# Designing a minibinder against an ArsR-type helix-turn-helix protein

The target, an HTH arsR-type domain-containing protein from Methanococcoides alaskense: MSFLRKSGCRHILLQLLNNPGLNNKELSQAVGLSPSTISWNLNKLVEAGIIEREKTGRISKFTINDPSAIAELLICYKESFLDTLVDGFIEMWEFKNPK

The starting design, an 83-residue minibinder: SRKERLERAMKKRVLAFRLMAAKSADKEDVDAFRDAFENDDLEAMKKAAEAILKDVSGNAELYYELFELFLTIKVAFKLRLAQ

Predicted complex (target, then binder):
Amino acid sequence: MSFLRKSGCRHILLQLLNNPGLNNKELSQAVGLSPSTISWNLNKLVEAGIIEREKTGRISKFTINDPSAIAELLICYKESFLDTLVDGFIEMWEFKNPK
Amino acid sequence: SRKERLERAMKKRVLAFRLMAAKSADKEDVDAFRDAFENDDLEAMKKAAEAILKDVSGNAELYYELFELFLTIKVAFKLRLAQ
């Protein structure tokens, strides 16, 4: 699951989960990366079979092949780190506001 | 169950988003985000998150962490509604 370690890939997939069918220009603007960087990440995701390119005229639009599976992977990514952060804050809150 | 795991993961990301945002964002914007989530109001959540991201835009690392957290929260919220 090498795409999970690349922030550019994660952001592209999150954008496509929220708005299916975005093109390269729209993704570049939404993610805040150059068009060439976006194109490189899109090609990697297409090569991995995670997304499909659909050409309509001169513009390619992208969709995720298995949106539910990709969404679950992204939602659970680094969950143990988030657990530690949240648990630490809950402990500090309980210390400051004892019952 | 898978639904319970996804719900827990979403709630943890919401709390992480609020805690990280509180470092630099206006309290009013963070409170609006909390209230919107508690009321299941996705449009209000999006508006509050946008305000938070503007508040922290001078800190690139914090901005991108909050941005990814919020995009992930939106996906989880929509997936919950689809289930």

The site is a helical surface of the target. Binder helix 1 lies along a stretch from target E72 to I90, while binder helix 4 meets target R10 to N18 and reaches across to A71 and I75. All structures and binding effects here are computed rather than measured, and they may be mistaken.

## Round 1: F67E

Q: Binder F67, in helix 4, rests against target H11. What happens with glutamate there?

A: The variant ranks worse. E67 still touches target H11, but binder E68 loses its hold on that histidine and binder K74 leaves target N18. Trading a ring for a second adjacent acid may unsettle this patch.

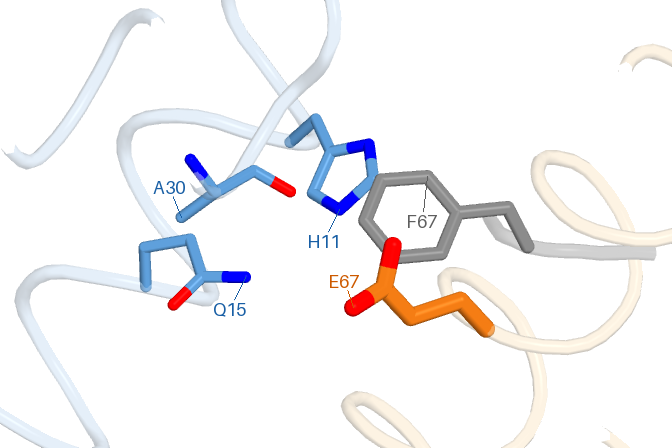
F67E with target H11, Q15 and A30; close-ups show the old side chain in gray, the new one in orange and target residues in blue. Only one of the repeated predictions is pictured each time, with dashes for its possible hydrogen bonds; the text follows the consensus of the predictions, so the two can differ.

## Round 2: R2L

Q: Binder R2, near the start of helix 1, forms a salt bridge with target E72. How does leucine compare?

A: It is expected to reduce affinity. L2 finds no lasting contact, probably because a nonpolar side chain has nothing to offer the carboxylate.

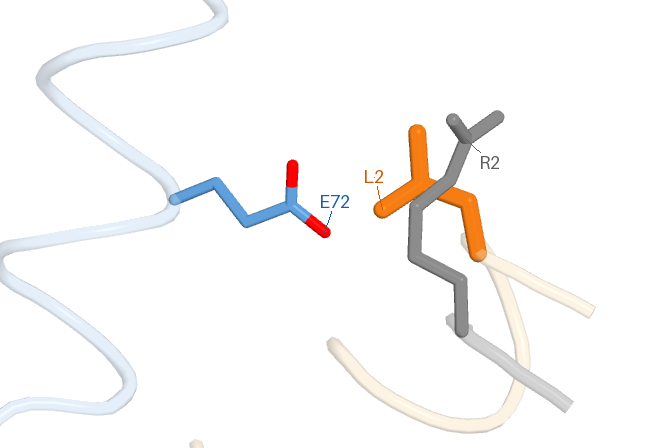
R2L with target E72.

## Round 3: L79M

Q: Binder L79, in helix 4, only grazes target A71 and I75. What does methionine do here?

A: The modelled interface improves greatly. M79 settles against target A71, and its longer, flexible side chain plausibly fills space that branched leucine cannot reach. This becomes the working design.

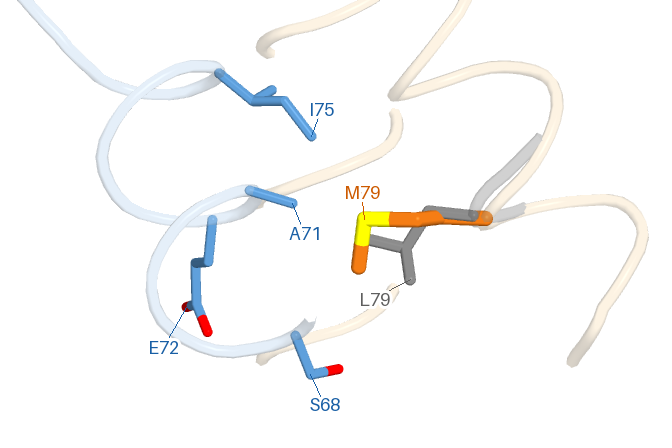
L79M with target S68, A71, E72 and I75.

## Round 4: R13Q

Q: Binder R13, in helix 1, hydrogen-bonds to the backbone of target L74, I75 and Y77 and leans on target L82. What follows from glutamine?

A: The variant is predicted to bind much more weakly. Q13 keeps the contact with target L82, but its backbone bonding reaches only I75. It seems to give up polar contacts without supplying useful nonpolar surface in return.

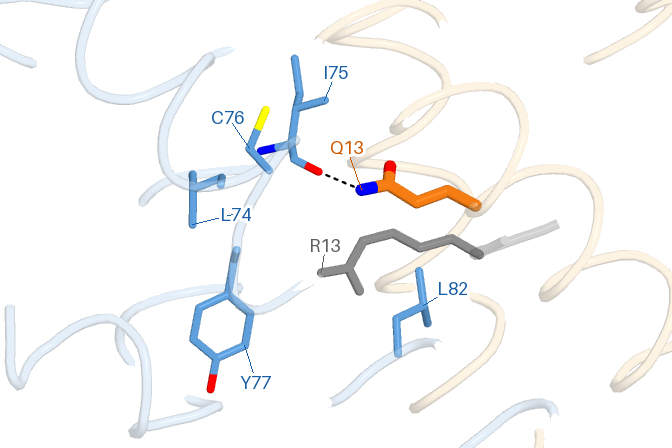
R13Q with target L74, I75, C76, Y77 and L82.

## Round 5: R2H/L71H/K74M

Q: Binder R2 pairs with target E72. In helix 4, binder L71 lies on target L14 and Q15, and binder K74 on target N18. How do two histidines and a methionine fare?

A: They rank far worse. H2 hydrogen-bonds to target E72 without the salt bridge, H71 touches target L14 and bonds to Q15 and N18, and M74 hardly reaches N18. Lost charge pairing and poorer nonpolar packing could both contribute.

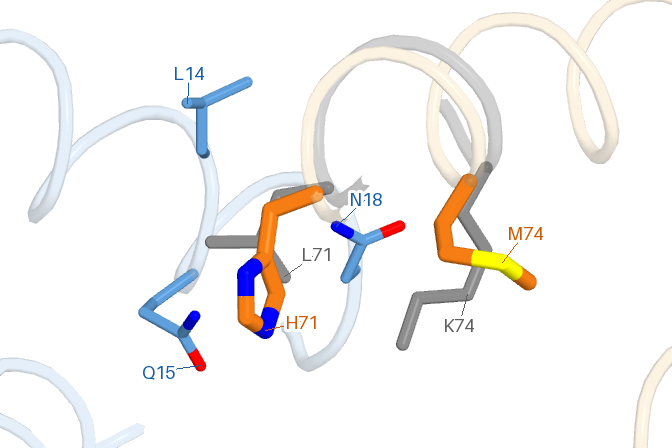
L71H and K74M with target L14, Q15 and N18.

## Round 6: K78T

Q: Binder K78, in helix 4, hydrogen-bonds to target N18. What is the effect of threonine?

A: Predicted affinity is essentially unchanged. T78 has no stable contact with the target, which suggests that the bond contributes little. The working design keeps its lysine.

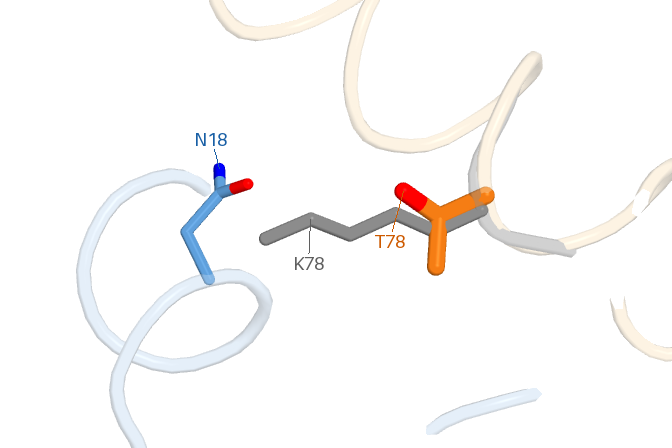
K78T with target N18.

## Round 7: R2K/M10I/K12R

Q: In helix 1, binder R2 pairs with target E72, binder M10 has no regular partner, and binder K12 forms salt bridges with target E79 and D83. What do three replacements that preserve charge do?

A: The result is expected to be a far weaker binder, and it cannot be placed reliably on the target. Side-chain shape may matter as well as charge, but no contacts are available to single out a cause.

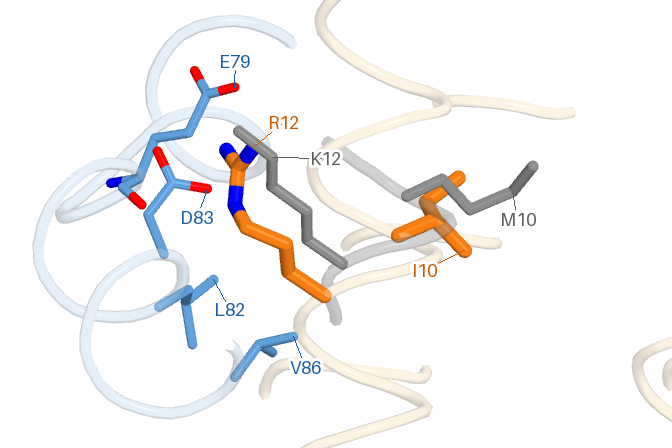
K12R and M10I, with the variant laid onto the earlier design's pose, near target E79, L82, D83 and V86.

## Round 8: F77L

Q: Binder F77 sits in helix 4 without a lasting target contact. How does leucine affect the design?

A: It ranks about the same and is not kept. L77 also stays clear of the target, while binder K78 shifts its hydrogen bond from target N18 to the backbone of L17.

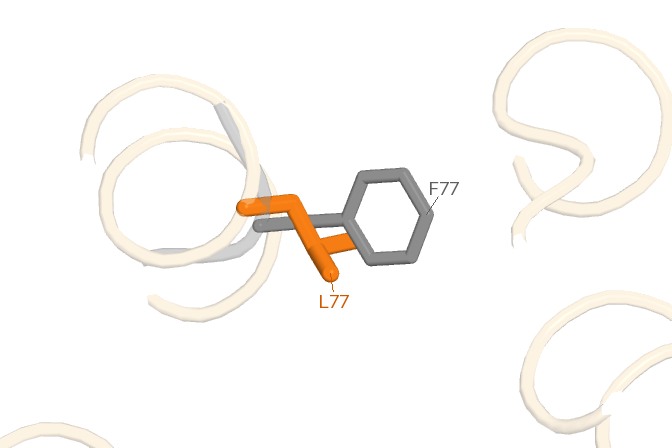
F77L, with no target residue close enough to be drawn.

## Round 9: F67D

Q: Binder F67 lies against target H11. What happens with aspartate?

A: The modelled interface deteriorates sharply. D67 hydrogen-bonds to target H11, but binder E68 loses its own bond to it, and contacts shift elsewhere, with binder Y64 meeting target V31 and G32. Both acids rank below phenylalanine, so negative charge probably suits this position poorly.

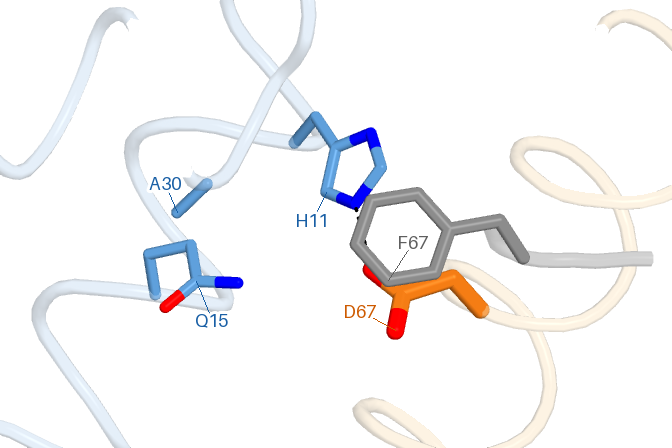
F67D with target H11, Q15 and A30.

## Round 10: L6Y/K12Y/R13Y

Q: In helix 1, binder L6 touches target E72 and I75, binder K12 pairs with target E79 and D83, and binder R13 bonds to the target backbone at L74, I75 and Y77. How do three tyrosines compare?

A: They are expected to reduce affinity greatly. Y6 hydrogen-bonds to target E72, Y12 contacts target L82, D83 and V86, and Y13 spreads over target I75, K78, E79 and L82. However, the salt bridges from position 12 vanish and binder A76 leaves target I75. The rings may crowd the interface despite their many contacts.

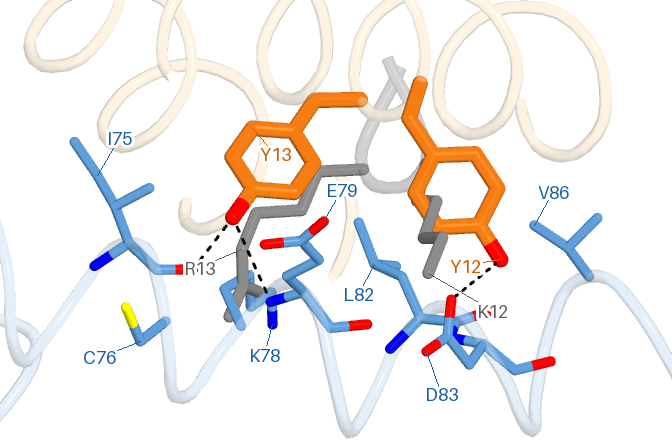
R13Y and K12Y with target I75, C76, K78, E79, L82, D83 and V86.

## Round 11: R2G/E68M/K74Q

Q: Binder R2 pairs with target E72, and binder K74 touches target N18. Binder E68, in helix 4, forms a salt bridge with target R10 and a hydrogen bond with H11. What do glycine at 2, methionine at 68 and glutamine at 74 bring?

A: This variant ranks far worse, and its position on the target is uncertain. Removing the charges behind two salt bridges is a plausible cause, though the individual effects cannot be separated.

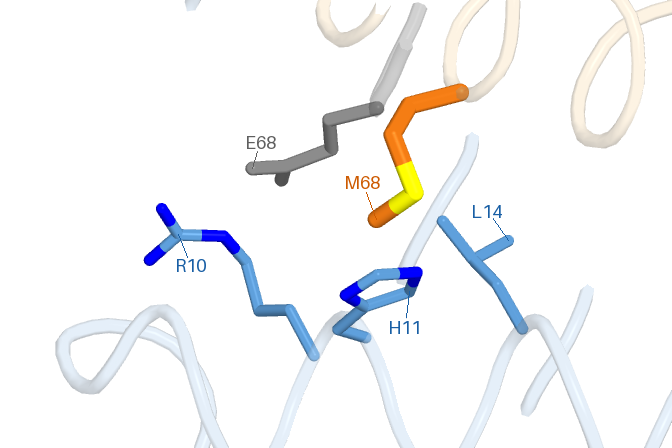
E68M with target R10, H11 and L14.

## Round 12: R8K

Q: Binder R8, in helix 1, just brushes target E79. What does lysine change?

A: Predicted binding stays about level. K8 makes no consistent contact, as fits a peripheral position, and the working design retains arginine.

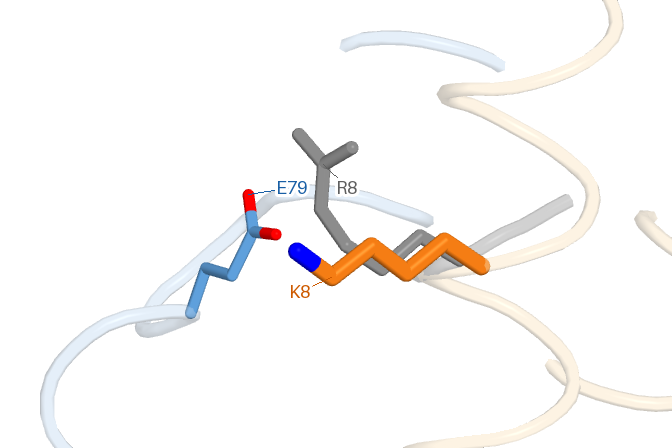
R8K with target E79.

## Round 13: R8K/K12N/R13W

Q: Binder R8 is near target E79, binder K12 pairs with target E79 and D83, and binder R13 bonds to the target backbone. How do lysine, asparagine and tryptophan fare in their places?

A: Binding is predicted to be much weaker, and no dependable binding arrangement emerges. R8K is neutral alone, so the short, uncharged N12, the bulky W13 or both are the likelier causes.

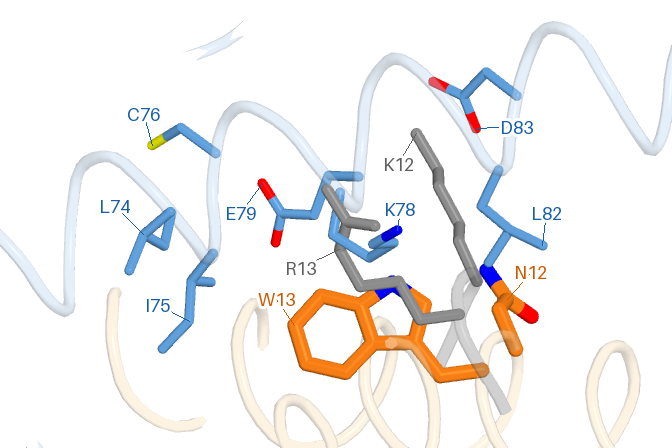
R13W and K12N with target L74, I75, C76, K78, E79, L82 and D83.

## Round 14: F67V/E68K/K78I

Q: Binder F67 and E68 both touch target H11, E68 also pairs with target R10, and binder K78 bonds to target N18. What follows from these three replacements in helix 4?

A: The design ranks far worse, with no trustworthy placement on the target. Binder K68 could repel target R10, although the two branched replacements may also contribute.

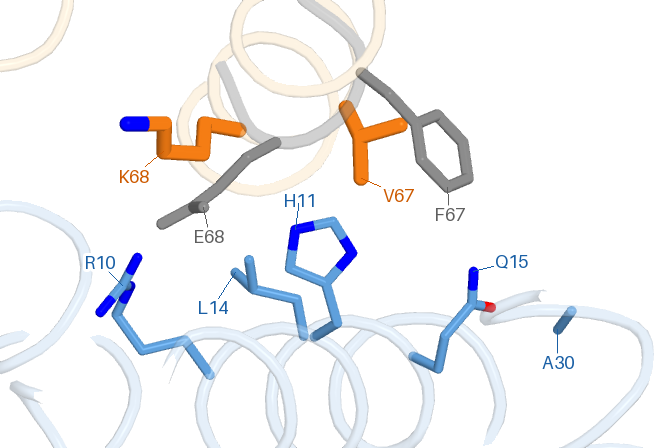
E68K and F67V, with the variant laid onto the earlier design's pose, near target R10, H11, L14, Q15 and A30.

## Round 15: R13L

Q: Binder R13 bonds to the backbone of target L74, I75 and Y77 and touches L82. What happens with leucine?

A: It is expected to enhance affinity, and it enters the working design. The backbone bonds disappear, but L13 nestles against target K78, binder E68 gains a salt bridge to that lysine, and binder A16 meets target L82. A few other packing contacts are lost. Unlike glutamine, leucine may repay the missing bonds by covering the hydrocarbon part of target K78.

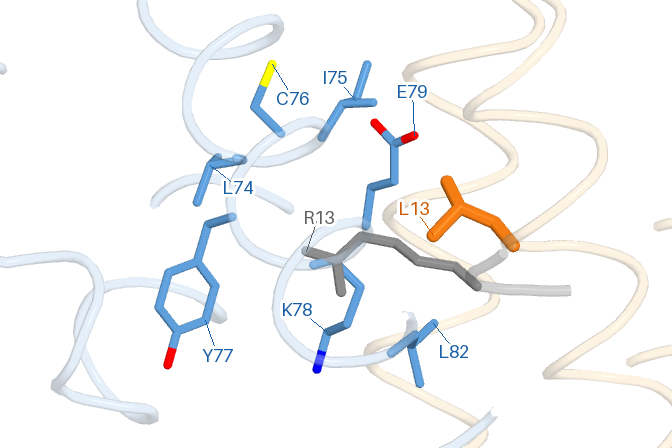
R13L with target L74, I75, C76, Y77, K78, E79 and L82.

## Round 16: K12H/L19R/K74Q

Q: Binder K12 pairs with target E79 and D83, binder L19 in helix 1 now lacks a steady partner, and binder K74 touches target N18. How do histidine, arginine and glutamine compare?

A: The variant is predicted to bind more tightly, and all three are carried forward. H12 hydrogen-bonds to target E79 and D83 and touches L82. R19 lies along target V86 and forms a salt bridge with D87, while Q74 adds a hydrogen bond to target N18. Binder M20 also gains target V86 and F89. The wider engagement probably helps, but no single replacement can take the credit.

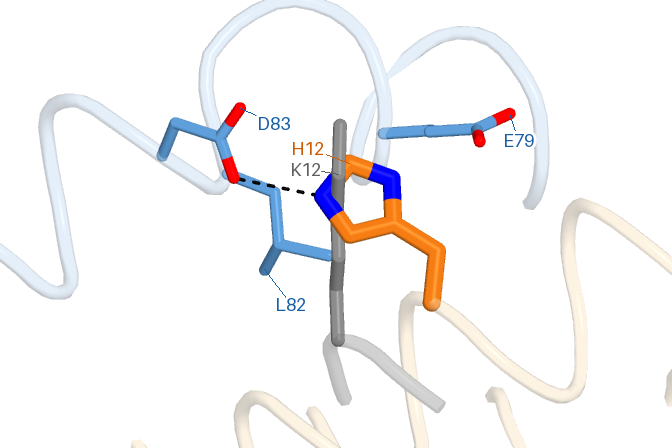
K12H with target E79, L82 and D83.

## The final design

The best design carries K12H/R13L/L19R/K74Q/L79M. It ranks far better than the start, and its interface is predicted with confidence.

Its sequence: SRKERLERAMKHLVLAFRRMAAKSADKEDVDAFRDAFENDDLEAMKKAAEAILKDVSGNAELYYELFELFLTIQVAFKMRLAQ

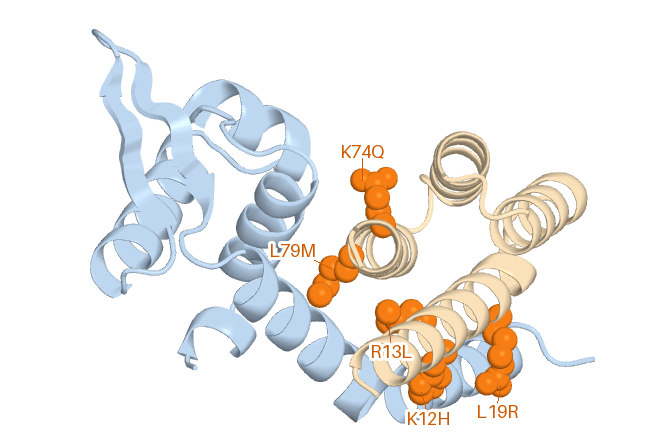
The whole final complex, with the target in pale blue, the binder in pale orange and side chains that differ from the start as orange spheres.

## What this target wants

The predictions favor nonpolar packing flanked by matched charges. On binder helix 4, they favor methionine at 79 against target A71 and phenylalanine at 67 against target H11. Binder L71 and V75 cover target L14 and L17, and E68 pairs with target R10 and K78.

On binder helix 1, they favor arginine at 2 for target E72 and leucine at 13 against target K78 and L82. Histidine at 12, arginine at 19 and glutamine at 74 are favored as a set, supplying polar partners for target E79, D83, D87 and N18. Binder positions 8, 77 and 78 tolerate the single replacements tried.

The modelled results argue against acids at binder position 67, leucine at 2 and glutamine at 13. Less certainly, since these changes come only in combinations, they discourage large aromatic rings at 13 and removing the negative charge at 68.